Target, a Mor transcription activator domain-containing protein: MSYIKANVVFPEELLKEIQKYVQGEMVYIPNSNGIRKEWGESSGNRAYLTGRNTEIRKKFVEGLSIDKLSSTFCLSIDSIKKIVYCNK

Starting binder, a nanobody (VHH): QVQLQESGGGLVQAGGSLRLSCAASGTTVSDNVMGWYRQAPGKQREWVAGIFIDGVTLYADFVKGRFTISRDNAKNTVFLQMNSLKPEDTAVYYCNRIPGSSDGTPDPWGKGTQVTVSS

Modelled complex:
């Protein structure tokens, strides 16, 4: 039997909304009508973003510039700054 | 003007421990990404450990659990606890903000603190 941690699957804003109704419990999420393959790619979005952001932080402290990080990860300068400076 | 002063280095036998300190003025360590770096003679400066504004710590692969970065916000100081030291750790150690000022201008490096590990 397997399960997926919510912080791996959901964007932070959505997870905060879900937490208004349920916390610390296992939840079955039924299939929606007309499930798209692109949504399957989106279901892994949190795990991808967490891994990407950790790599960005590591390359940043290793000396890559914000400009180089922006081009390497295809993110805006502002997005890179938010990741490495923690939205301060 | 930001000033970072490294201290705590010295001569130690392999397997020993040292605790490095980085006292900051002109900036607040908890508002910045802070890092420790080292440079051995004839080698390029390399990143050792970092602590992010949210408190997350990262380490270079060669650290392998031997070093711990921390900060004391009341003293405006960053530390590097170095355990199980090896001769390969011999270098001048520097701390710095990453990437320095809010406009992206790098801070100048300080004089660093020498760590020498004898076999």

The site was largely helical. Target residues F60, V61, V84 and Y85 offered nonpolar surface, R57, K58 and E62 added charge, and C86 to K88 lay in a loop at the end of the chain. The starting nanobody reached this site with all three CDR loops and with framework residues W47 and D61. Residues are numbered sequentially along each chain, not by an antibody scheme.

All structures here were computed, and every gain or loss in binding is a prediction rather than a measurement. Each variant was made from the running best, initially the starting nanobody, and compared with it.

## F52L

F52L, in CDR2, was predicted to diminish binding. The phenylalanine had rested against target R57, V61 and V84, and with leucine the nanobody could not be placed reliably. Leucine is also hydrophobic but is smaller and lacks a flat ring, so it may have filled this spot less well among these neighbours.

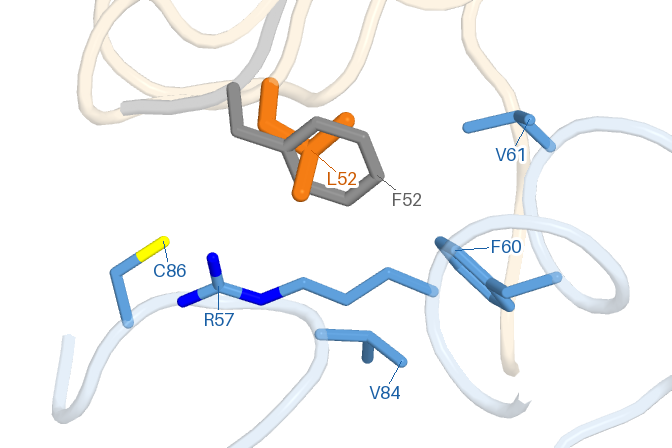
F52L beside target R57, V61 and V84, with the old side chain in gray, the new one in orange and target residues in blue. The close-ups each come from a single predicted structure, whose polar contacts are dashed; the text follows the consensus of the predictions, so the two can differ.

## V33S

The CDR1 change V33S gave a predicted loss. Valine had made a hydrophobic contact with the ring of target F60, while the serine variant had no dependable binding position. A small hydroxyl side chain probably covers that ring poorly, and it is costly to bury without a hydrogen-bond partner.

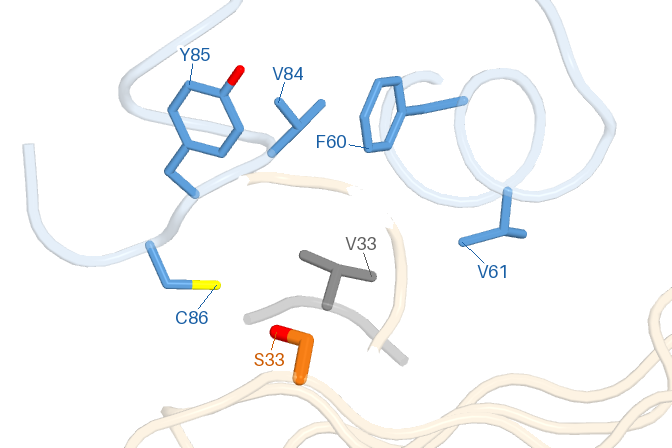
V33S with target F60, V61, V84 and Y85.

## D54I

For D54I, in CDR2, the predicted effect was strongly negative. The aspartate had formed a salt bridge with target R57 and leaned on target C86. No convincing complex emerged with isoleucine, which cannot pair with the positive charge of an arginine. Losing that pairing is the likeliest explanation.

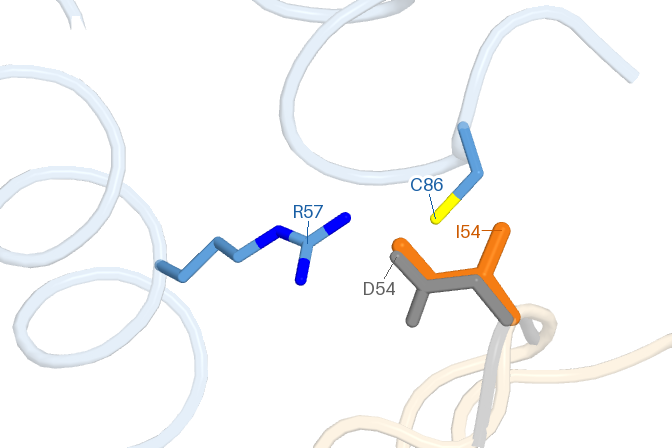
D54I laid onto the earlier design's pose, near target R57 and C86.

## P99F

P99F, in CDR3, brought a large predicted loss. Proline had sat against target F60, and the variant's position on the target was uncertain. Phenylalanine adds a bulky ring and removes proline's restraint on the backbone, so either crowding or an altered loop shape could have been responsible.

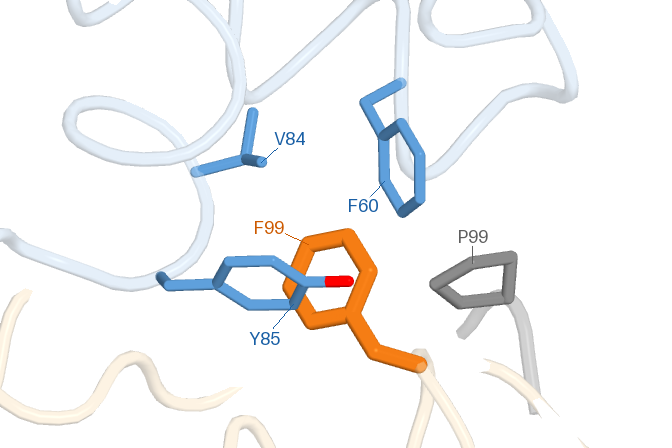
P99F alongside target F60, V84 and Y85.

## I53W

With I53W, in CDR2, predicted binding stayed about the same. Isoleucine had touched target Y85, C86 and K88. Tryptophan kept the contacts with Y85 and C86 and added a hydrogen bond to the Y85 backbone, but it gave up K88, and binder D54 lost its contact with target C86. The gains and losses may have cancelled. The position evidently had room for a large ring, but the change was not kept.

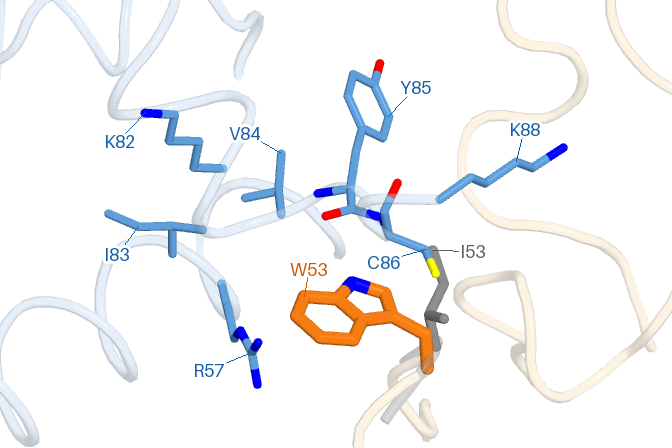
I53W and the target stretch that includes V84, Y85, C86 and K88.

## L58W

L58W, in CDR2, was predicted to diminish binding sharply. Leucine had lain against target R57 and K58, whose long side chains offer nonpolar surface below their charged tips. The tryptophan variant found no well-defined fit. Its rigid double ring may have been hard to accommodate with the surrounding binder residues unchanged.

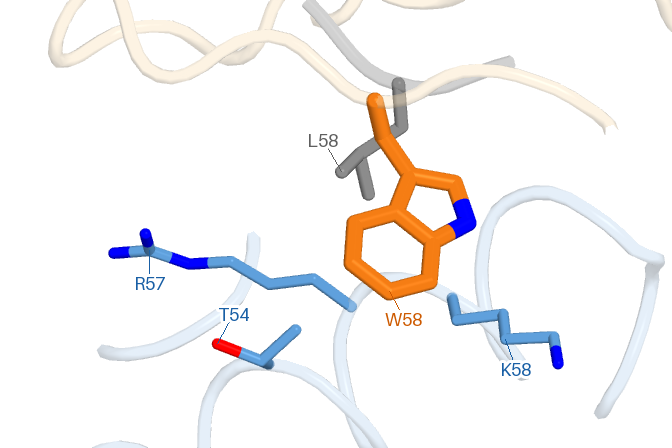
L58W next to target T54, R57 and K58.

## F52L+I53V+V56A+I98L

The combination F52L+I53V+V56A+I98L produced a large predicted loss. In CDR2, F52 had contacted target R57, V61 and V84, I53 had met target Y85, C86 and K88, and V56 had only grazed target R57. In CDR3, I98 had covered target F60 and V61. The variant could not be positioned with confidence. Each change was conservative, but shrinking or reshaping so many nonpolar side chains together plausibly loosened the fit, and no single one can take the blame.

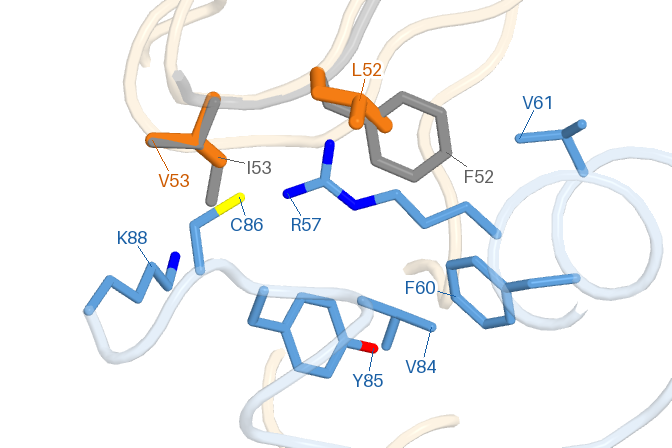
F52L and I53V laid onto the earlier design's pose, with target R57, V61, V84 and Y85.

## Y59Q

Y59Q, in CDR2, made no appreciable difference to predicted binding. Tyrosine had only brushed target K58, and glutamine made no lasting contact with the target. This suggests that the side chain contributed little to the interface. The starting nanobody remained the running best.

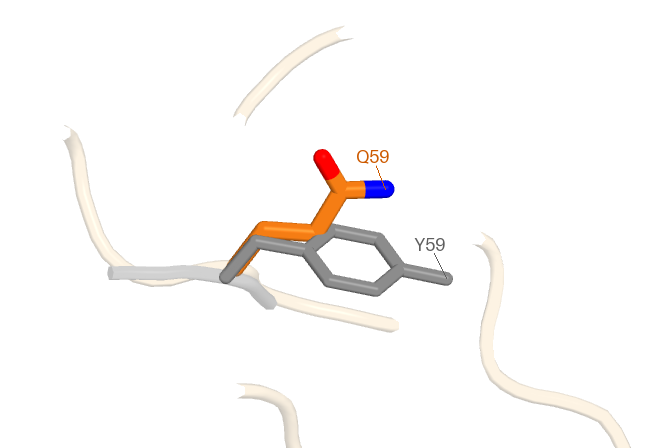
Y59Q, with no target residue near enough to be drawn.

## V56D

V56D, in CDR2, was predicted to boost binding. Where valine had scarcely reached target R57, aspartate formed a salt bridge with it, joining binder D54 at the same arginine. A guanidinium group can engage more than one carboxylate, and the added pairing probably outweighed the loss of the contact between binder I53 and target C86. This variant became the running best.

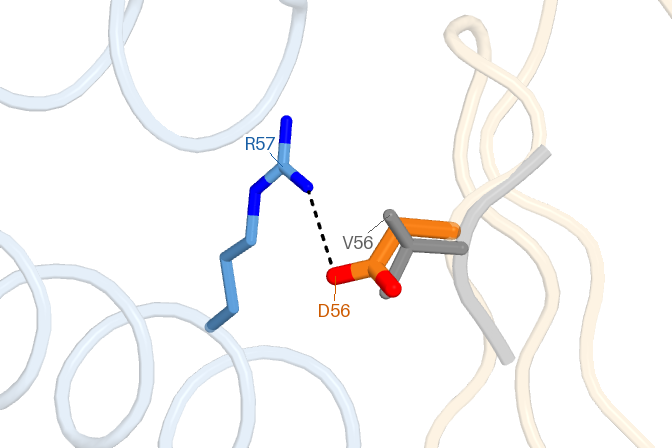
V56D beside target R57.

## S101F

The CDR3 change S101F gave a predicted gain. Serine had made only marginal contact with target Y85, whereas phenylalanine settled against target I66, D67, I77 and K81. The isoleucines and the hydrocarbon stem of the lysine suit an aromatic ring, and covering them likely explains much of the gain.

The neighbouring loop residues also engaged. Binder G100 formed a backbone-to-backbone hydrogen bond with target I66, and binder S102 hydrogen-bonded to target D67 through both backbone and side chain. A hydrogen bond from binder Y37 to the backbone of target V61 was lost. The running best now carried V56D+S101F.

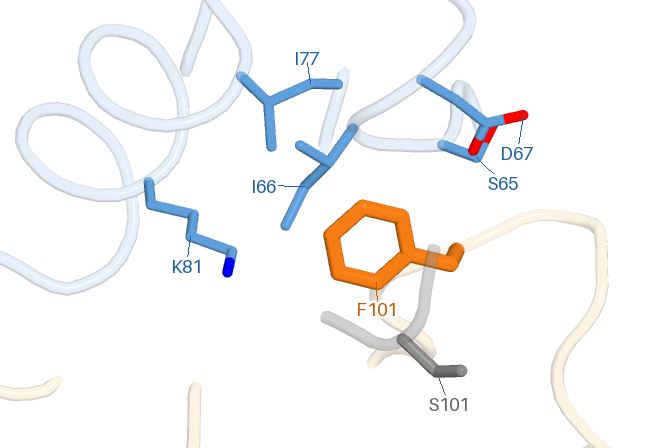
S101F with target I66, D67, I77 and K81.

## I53F+D54N+Y59N+S102D

The predicted effect of I53F+D54N+Y59N+S102D was strongly negative. In the running best, binder I53 had rested on target Y85 and N87, while binder Y59 barely reached the target. Binder D54 had paired with target R57, touched N87 and shared a backbone hydrogen bond with C86, and binder S102 had bonded to target D67. No reliable complex was obtained for the variant. D54N removed the charge from a salt bridge, and S102D put a negative charge where it could repel the target's aspartate. Both are plausible causes, though neither was tested alone.

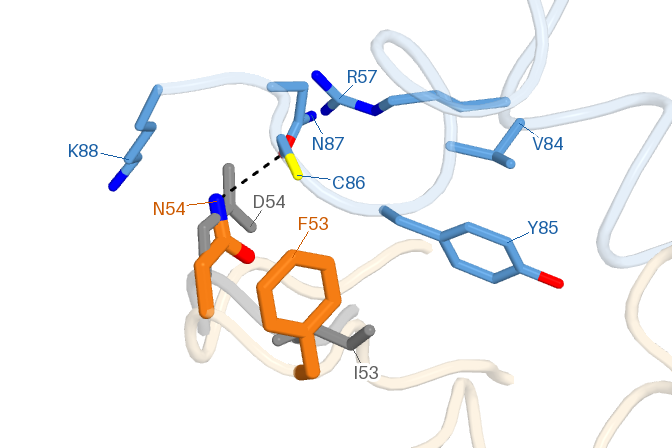
D54N and I53F near target R57, Y85, C86 and N87.

## D56V+L58K+F101D+S102Y

D56V+L58K+F101D+S102Y was predicted to diminish binding greatly. D56V took away a salt bridge to target R57, and L58K placed a positive charge where leucine had met the positive target residues R57 and K58. F101D swapped the ring on target I66 and I77 for a carboxylate near target D67, while S102Y replaced the small hydrogen-bond partner of that same aspartate. The variant had no clear binding position, and the shares of the individual changes could not be separated.

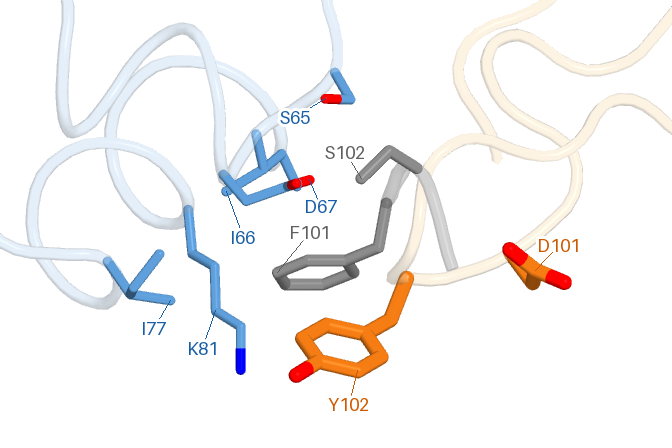
F101D and S102Y laid onto the earlier design's pose, with target I66, D67, I77 and K81.

## F52L on V56D+S101F

F52L, this time made on the running best with V56D+S101F, led to a large predicted loss. Here the phenylalanine had been in contact with target R57 and V61, and the leucine variant again lacked a trustworthy placement. The added salt bridge and CDR3 contacts apparently could not make up for removing this ring on its own.

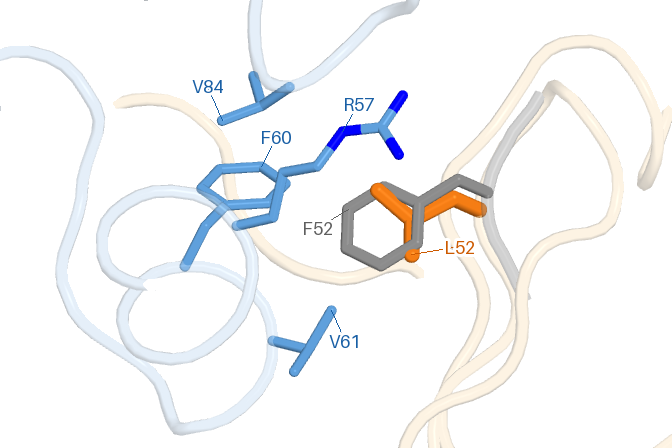
F52L among target R57, F60, V61 and V84.

## L58F

For L58F, in CDR2, the predicted loss was also large. Leucine had still been lying against target R57 and K58, and with phenylalanine the complex was poorly defined. As with tryptophan, a ring here may not have fitted with the rest of the binder as it stood, although no contacts were available to show a clash.

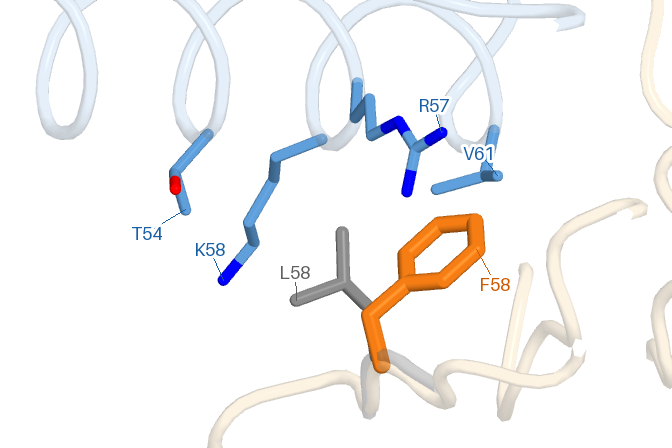
L58F laid onto the earlier design's pose, beside target T54, R57, K58 and V61.

## V33N

V33N, in CDR1, had a strongly negative predicted effect. In the running best, valine touched the rings of both target F60 and Y85. The asparagine variant could not be seated with any certainty. Since serine had also fared badly, this position seems to need a nonpolar side chain against the target's aromatic surface.

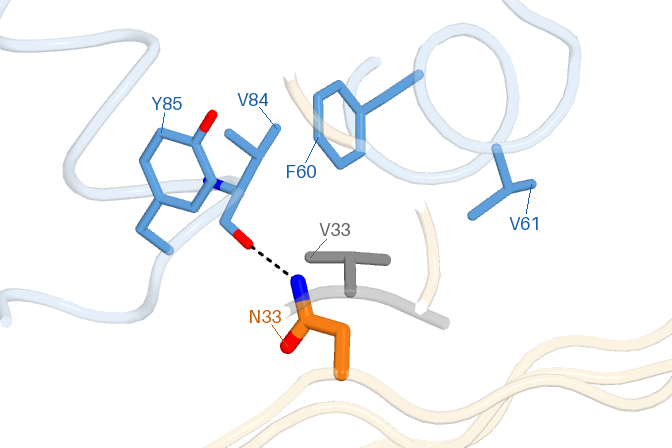
V33N with target F60, V61, V84 and Y85.

## F52L+L58F+P99L+D107N

Together, F52L+L58F+P99L+D107N were predicted to boost binding. Binder L52 kept the contacts with target R57 and V61 and added V84. Binder F58 kept target R57 and K58 and extended to T54 and V61. In CDR3, L99 only skimmed target F60, as proline had in the running best, and position 107 made no consistent contact before or after.

Elsewhere, binder W47 gained a hydrogen bond to the backbone of target V61. The salt bridge from binder D61 to target K58 disappeared, and target D67 lost both its contact with binder F101 and its bond to the backbone of binder S102.

F52L and L58F had each caused a large predicted loss alone on this same background. Because both new side chains met target R57 and V61, one reading is that they compensated for each other, with the smaller residue at 52 making room for a ring at 58. The pair was never tried without P99L and D107N, so this remains an inference. All four changes passed into the running best.

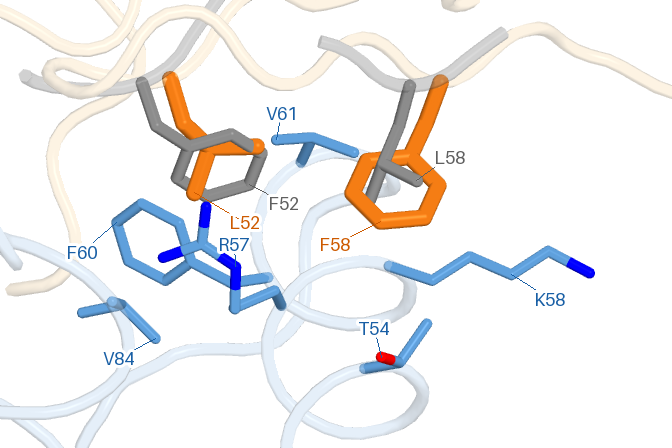
L58F and F52L with target T54, R57, K58, V61 and V84.

## L52W

L52W, in CDR2, resulted in a large predicted loss. Leucine had fitted against target R57, V61 and V84, and no credible arrangement was found with tryptophan. With phenylalanine now at binder position 58, such a large side chain probably overfilled the shared space.

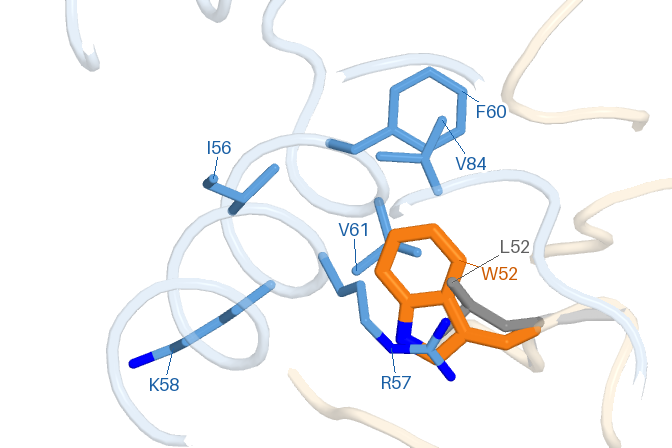
L52W laid onto the earlier design's pose, near target R57, F60, V61 and V84.

## G100Y

The CDR3 change G100Y was predicted to diminish binding. Glycine had made a backbone-to-backbone hydrogen bond with target I66. Tyrosine lost that bond, although it lay against target I66, K81 and Y85 and formed a hydrogen bond from its own backbone to Y85. Glycine can adopt backbone angles that other residues resist, and the close approach to the target's main chain may have been worth more than the added contacts. The change was dropped.

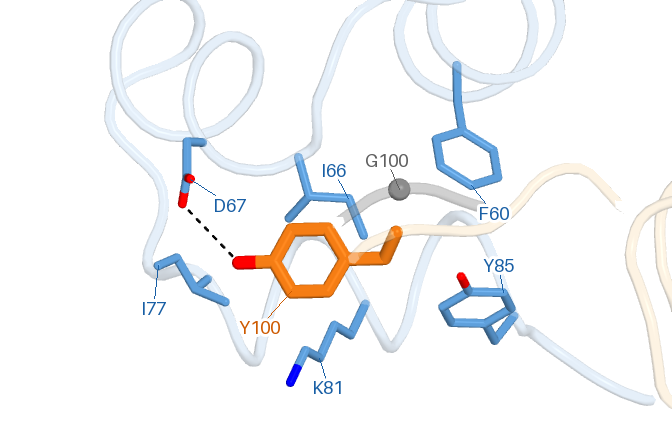
G100Y alongside target I66, K81 and Y85.

## The resulting design

The overall best design carried F52L+V56D+L58F+P99L+S101F+D107N. It showed a large predicted gain over the starting nanobody, and its interface was modelled with moderate confidence.

Final sequence: QVQLQESGGGLVQAGGSLRLSCAASGTTVSDNVMGWYRQAPGKQREWVAGILIDGDTFYADFVKGRFTISRDNAKNTVFLQMNSLKPEDTAVYYCNRILGFSDGTPNPWGKGTQVTVSS

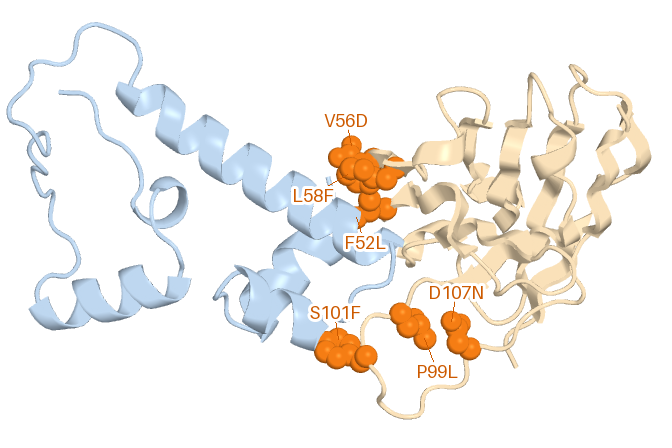
The whole final complex, with the target in pale blue, the binder in pale orange and the side chains that differ from the start as orange spheres.

## What the target wants from a binder

The predictions favored negative charge around target R57, supplied by aspartates at binder positions 54 and 56. Over target F60, V61, V84 and Y85 they favored nonpolar side chains, provided by binder V33, W47, L52, I53 and I98, with position 53 also tolerating tryptophan. Binder positions 52 and 58 appeared best chosen together. One leucine and one phenylalanine served in either order, though L52 with F58 was seen only alongside P99L and D107N. In CDR3, the favored arrangement was a phenylalanine at 101 against target I66, I77 and K81, flanked by a glycine at 100 bonding to the backbone of target I66.

The predictions argued against polar residues at binder position 33, removing the charge at 54, phenylalanine at 99 and tyrosine at 100. They also disfavored having leucine at both 52 and 58, or aromatic rings at both. Placing like charges near target R57, K58 or D67 looked unfavorable too, although that evidence came only from variants with several changes.